# Nanobody mutations against a stress-response A/B barrel protein

The target is a stress-response A/B barrel domain-containing protein from a Chloroflexia bacterium.

Target sequence: MFGTIAHATLKPGQEGKLEAQLQDWKRDIRPKIPGPVVNLVGHRAGKLDEVVFIALTQDEATYRKLAEMPEQHQFYLRFNEVFTGEPTWEDVELEWDIRD

Starting nanobody, numbered sequentially: QVQLQESGGGLVQAGGSLRLSCAASGNTSRIFAMGWYRQAPGKERELVASIIRGGGTKYADSVKGRFTISRDNAKNTVYLQMNSLKPEDTAVYYCAASNLVGFGGLGLSIDDGAYWGQGTQVTVSS

All structures and binding outcomes here are computer predictions, with nothing measured in the laboratory.

## Round 1: R to D at position 30, F to T at 103, G to V at 105

What does a CDR1 charge reversal do alongside these CDR3 mutations?

Prediction: The variant ranks far lower than its parent, the starting design, and has no reliable pose. It gives up R30's salt bridge to target E60 and the F103 ring, which nestles among target W25, F75, F79 and W89. Either loss could matter, as could crowding by V105.

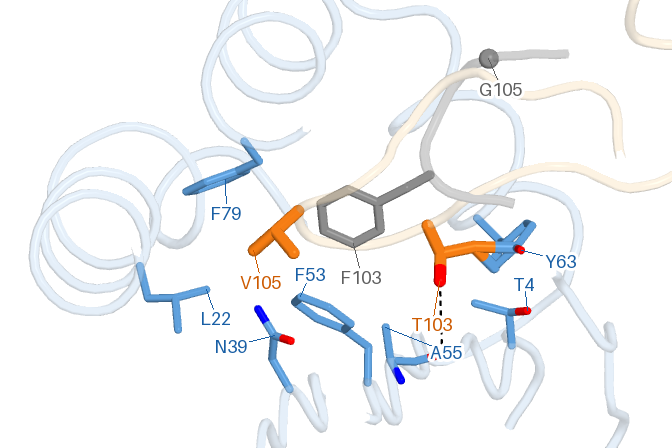
F to T at 103 and G to V at 105 near target F53, Y63 and F79, with old side chains gray, new ones orange and target residues blue. These views use one predicted model apiece and draw its polar contacts as dashes; the text goes by what most predictions agree on, which may be fewer bonds.

## Round 2: G to M at position 104

Can this CDR3 glycine become methionine?

Prediction: The mutation is predicted to impair binding severely. The parent's G104 backbone hydrogen-bonds to target H73. No dependable pose emerges for the variant, so methionine's contacts are unknown.

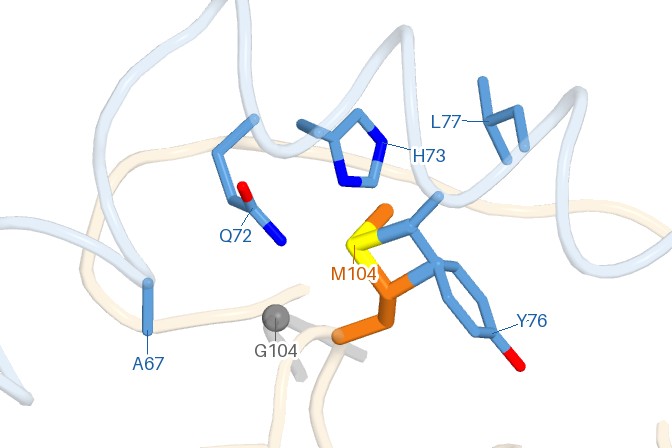
G to M at 104 near target Q72, H73 and Y76.

## Round 3: V to I at position 101

How does a slightly longer branched residue fare in CDR3?

Prediction: It ranks higher and becomes the parent. I101 keeps valine's packing against target Y63 and R64 and its backbone hydrogen bond to D91, while also reaching F2. That added hydrophobic contact plausibly outweighs the lost hydrogen bond between binder K58 and target N80.

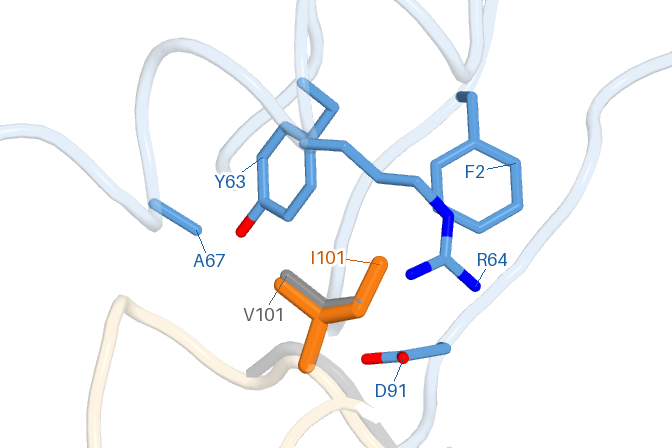
V to I at 101 beside target F2, Y63, R64 and D91.

## Round 4: G to M at position 104

How does methionine fare next to the binder's I101 variant of this loop?

Prediction: It is again expected to be very damaging. Glycine bonds to target H73 through its backbone, whereas the variant cannot be placed with confidence.

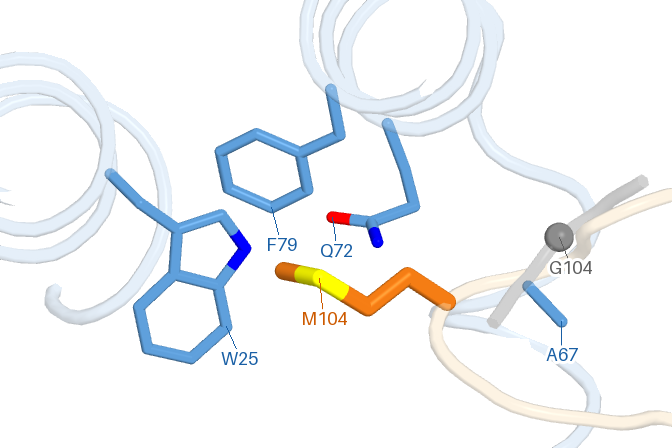
G to M at 104 near target W25, Q72 and F79.

## Round 5: F to Y at position 32, F to W at 103, G to L at 105

What comes of enlarging side chains in CDR1 and CDR3?

Prediction: The design ranks much lower. Y32 adds a hydrogen bond to the target's A67 backbone, W103 reaches target L22 and N39, and L105 packs against Y76 and W89. However, binder T57 loses its bond to target H73, and K58 its contacts with Y76 and L77. The added bulk may displace CDR2.

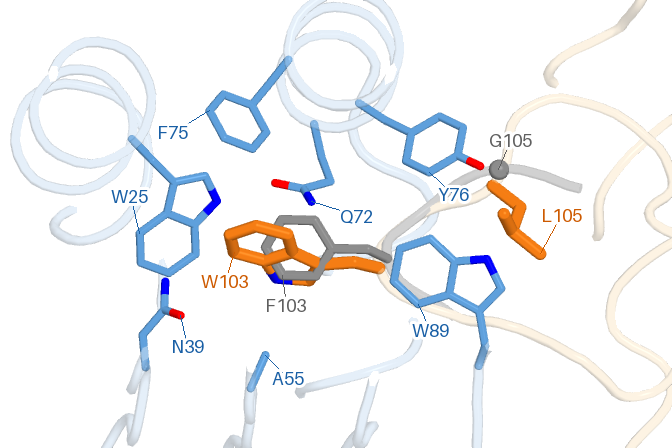
F to W at 103 and G to L at 105 among target W25, N39, Y76 and W89.

## Round 6: R to N at position 53

Can a short, neutral amide replace this CDR2 arginine?

Prediction: Modelled binding falls sharply. R53 lies against target E68, and losing positive charge near that acid may hurt, but the variant's pose is too uncertain to tell.

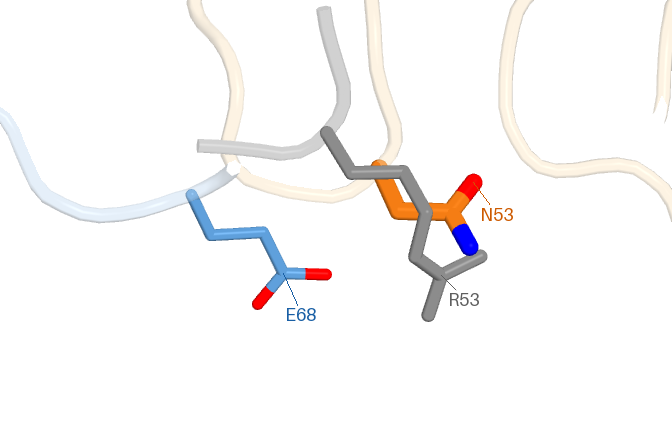
R to N at 53 beside target E68.

## Round 7: F to I at position 32, G to Y at 54, F to W at 103

What follows from rearranging aromatic residues across the CDRs?

Prediction: The combination ranks far lower and yields no trustworthy pose. In the parent, F32 rests on target A67, G54 grazes E68 and F103 occupies the aromatic pocket. Tryptophan may fit that pocket poorly, though its effect is not isolated.

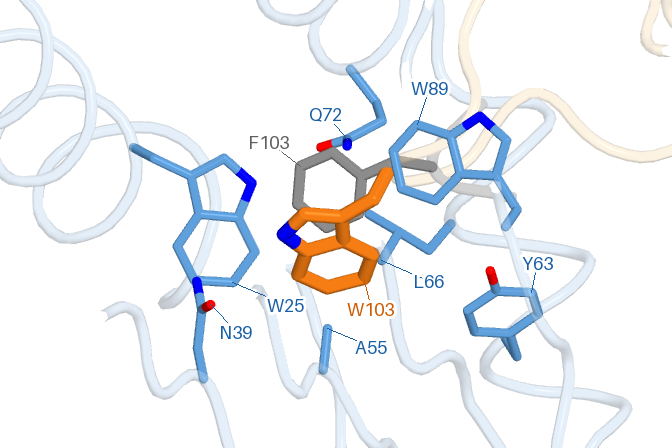
F to W at 103 near target W25, Y63 and W89.

## Round 8: R to H at position 53

Does histidine suit this CDR2 position?

Prediction: It is predicted to be highly damaging, leaving no credible pose. Shorter and mostly neutral, histidine may not reproduce arginine's contact with target E68.

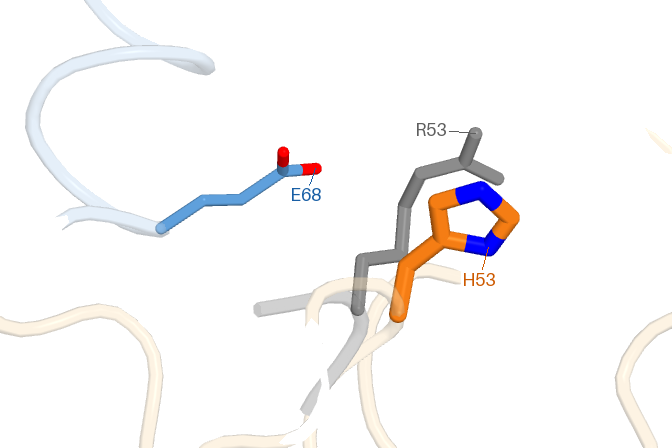
R to H at 53 beside target E68.

## Round 9: L to A at position 106

What does trimming this CDR3 leucine do?

Prediction: The mutation is predicted to improve binding and joins I101 in the parent. Leucine only brushes target Y76 and E86, whereas alanine packs against W89, and binder G107 gains a backbone hydrogen bond to E86. The smaller residue probably lets the loop settle closer.

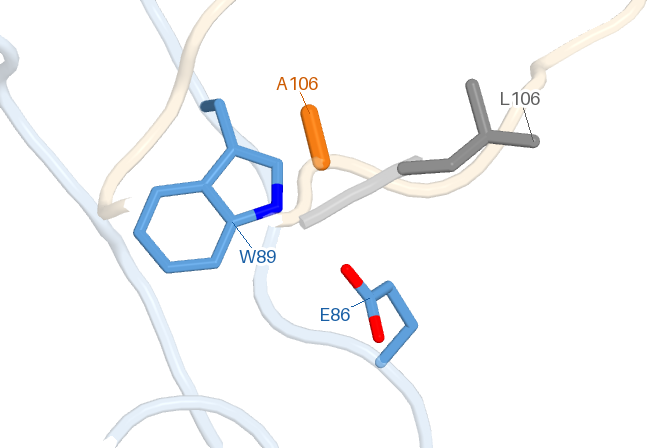
L to A at 106 near target E86 and W89.

## Round 10: R to S at position 53, I to W at 101, G to A at 104

How does a smaller CDR2 residue combine with larger CDR3 residues?

Prediction: The variant ranks far lower, with no reliable pose. The mutations disturb positions that contact target E68, F2 and H73, respectively. Tryptophan may be too large for I101's place, but the causes cannot be separated.

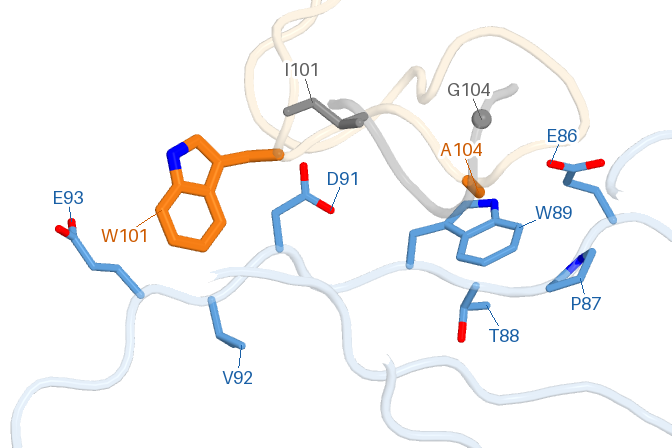
I to W at 101 and G to A at 104, overlaid on the parent's pose, near target W89, D91 and V92.

## Round 11: G to M at position 104

What does methionine do in the loop carrying A106?

Prediction: Once more, a large loss of binding is predicted. The parent's backbone bond to target H73 gives way to an unresolved pose, which offers no explanation.

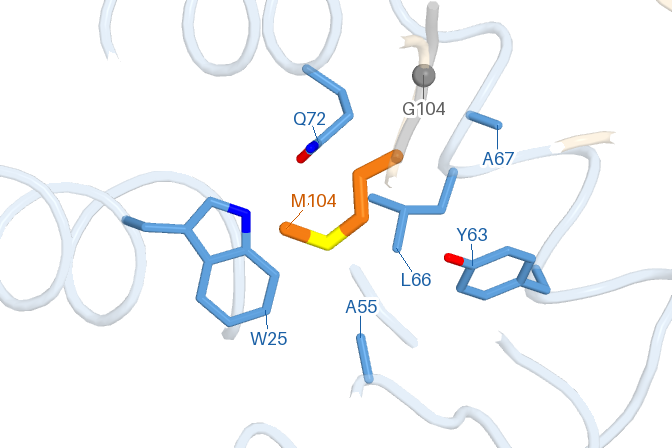
G to M at 104 near target W25, Y63 and Q72.

## Round 12: A to F at position 106

How does an aromatic ring compare with alanine here in CDR3?

Prediction: It ranks lower. Alanine packs against target W89, but phenylalanine merely skims it, and binder F103 loses contact with target W25, Q72 and F75. As with leucine, bulk seems to keep this stretch from seating closely.

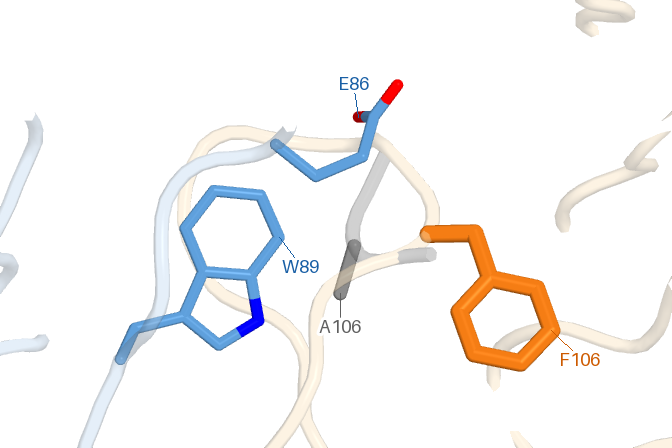
A to F at 106 near target E86 and W89.

## Round 13: G to M at position 107

Can the neighboring CDR3 glycine carry a side chain?

Prediction: Methionine is expected to impair binding greatly. It packs against target E86 in place of glycine's backbone hydrogen bond, and binder A106 leaves target W89. Glycine's flexibility may allow the closer fit.

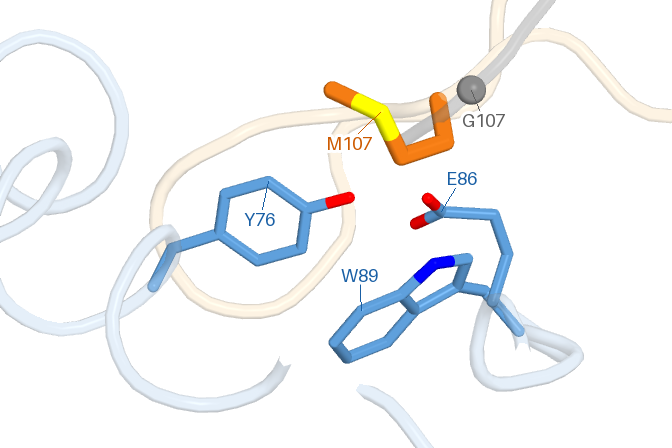
G to M at 107 near target Y76, E86 and W89.

## Round 14: K to E at position 58, G to K at 102, G to S at 105

What happens when charges change in both CDR2 and CDR3?

Prediction: The design ranks much lower. K58's salt bridge to target E86 becomes a like-charge pairing. K102 and S105 both bond to E86, but G102's backbone hydrogen bonds to target Y63 and D91 disappear. The new interactions apparently fail to compensate.

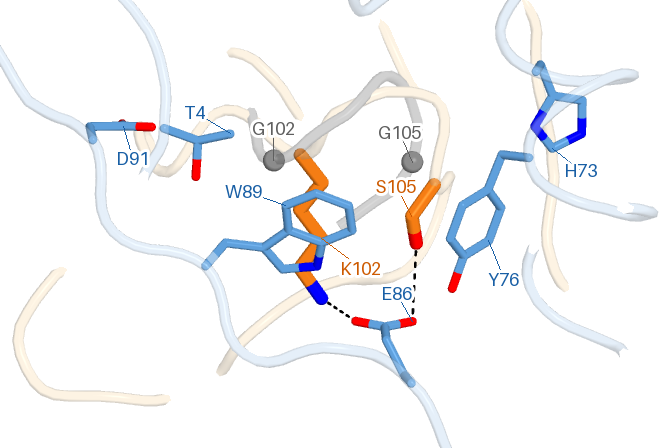
G to K at 102 and G to S at 105 near target Y76, E86, W89 and D91.

## Round 15: R to N at position 53

How does asparagine fare in CDR2 with A106 present?

Prediction: It is predicted to be strongly damaging. It removes the like-charge pairing with target R64 but hardly reaches E68. Binder A106 and G107 also lose their contacts with target W89 and E86, suggesting an effect that spreads to CDR3.

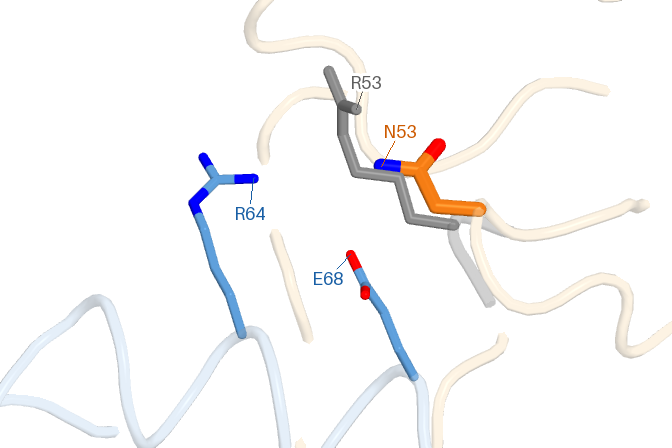
R to N at 53 near target R64 and E68.

## Round 16: G to Y at position 102

Does tyrosine suit this CDR3 position?

Prediction: The variant ranks far lower and has no dependable pose. G102 hydrogen-bonds through its backbone to target Y63 and D91, a close approach that probably leaves little room for tyrosine or lysine.

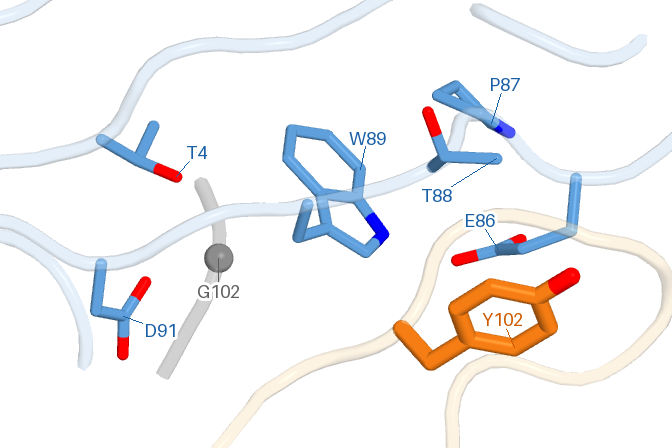
G to Y at 102, overlaid on the parent's pose, near target T4, W89 and D91.

## Round 17: F to V at position 103

Can a smaller hydrophobic residue serve in the pocket?

Prediction: Computed binding drops steeply. Phenylalanine contacts target W25, F53, A55, Q72, F75, F79 and W89, while valine retains only W89. This isolated mutation suggests that the pocket needs filling.

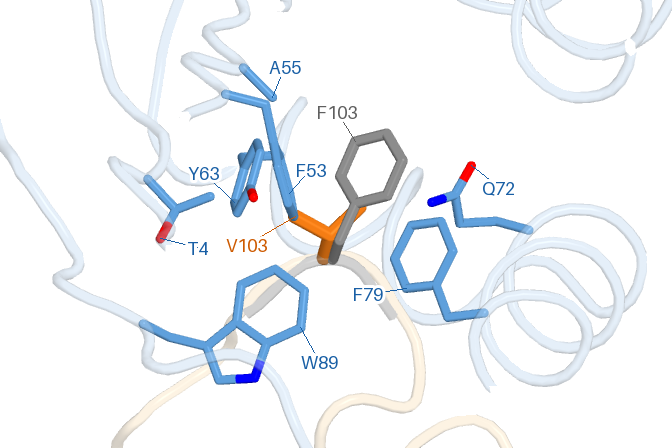
F to V at 103 among target F53, F79 and W89.

## Round 18: R to N at position 53, G to M at 104, I to L at 110

What results when the asparagine and methionine are combined with a conservative CDR3 mutation?

Prediction: The combination is predicted to be advantageous and becomes the parent. N53 packs against target E68 without arginine's like charge near R64. In place of glycine's bond to H73, M104 packs against target Q72, F75, Y76 and F79. Binder F103 shifts from target W25 and A55 toward A6, and G102 gains a backbone bond to T4.

Neither isoleucine nor leucine at 110 steadily touches the target. N53 and M104 each rank far lower alone, so the gain seems to depend on a repacked loop that no single mutation can be credited with.

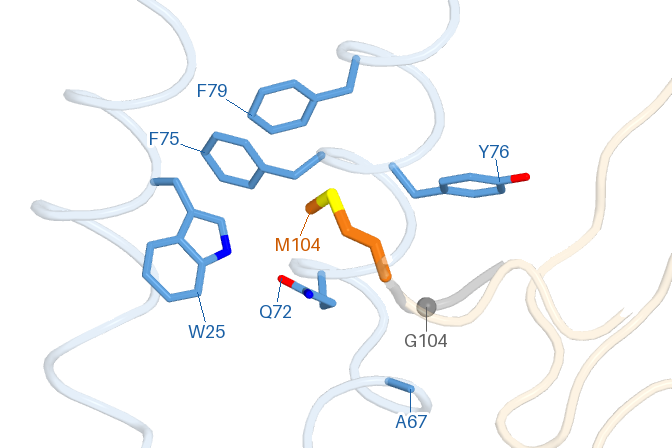
G to M at 104 among target Q72, F75, Y76 and F79.

## The overall best design

The round 18 design carries N53, I101, M104, A106 and L110. It ranks far higher than the start, and its interface is predicted with confidence.

Final sequence: QVQLQESGGGLVQAGGSLRLSCAASGNTSRIFAMGWYRQAPGKERELVASIINGGGTKYADSVKGRFTISRDNAKNTVYLQMNSLKPEDTAVYYCAASNLIGFMGAGLSLDDGAYWGQGTQVTVSS

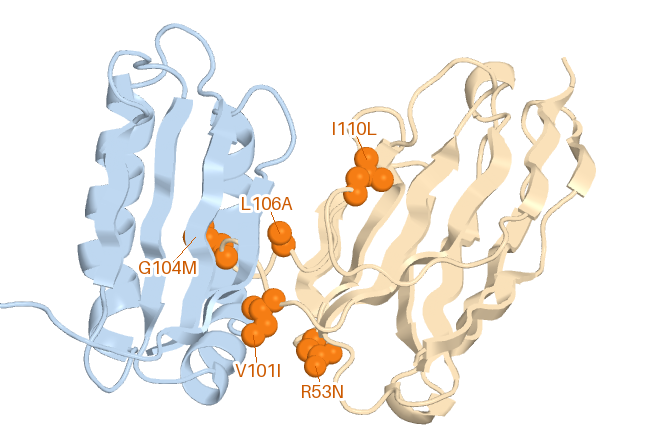
The final complex, with the target pale blue, the binder pale orange and side chains that differ from the start as orange spheres.

## What the target wants from a binder

The predictions favor a CDR3 that fills the target's aromatic pocket. Binder F103 lies against target F53, Y76, F83 and W89, with M104 covering F75 and F79. Isoleucine suits position 101, where it reaches target F2, and small residues suit 102, 106 and 107, where the loop appears to need a close approach.

Around this core, the best design keeps salt bridges from binder R30 to target E60 and from K58 to E86, along with F32's packing on target A67 and T57's backbone bond to H73. Every variant that reverses either charge or replaces F103 ranks far lower, although only valine at 103 is tried alone.

The predictions argue against shrinking F103, adding bulk at 102, 106 or 107, and introducing N53 or M104 singly. Those last two are favored only together, in the design that also carries L110.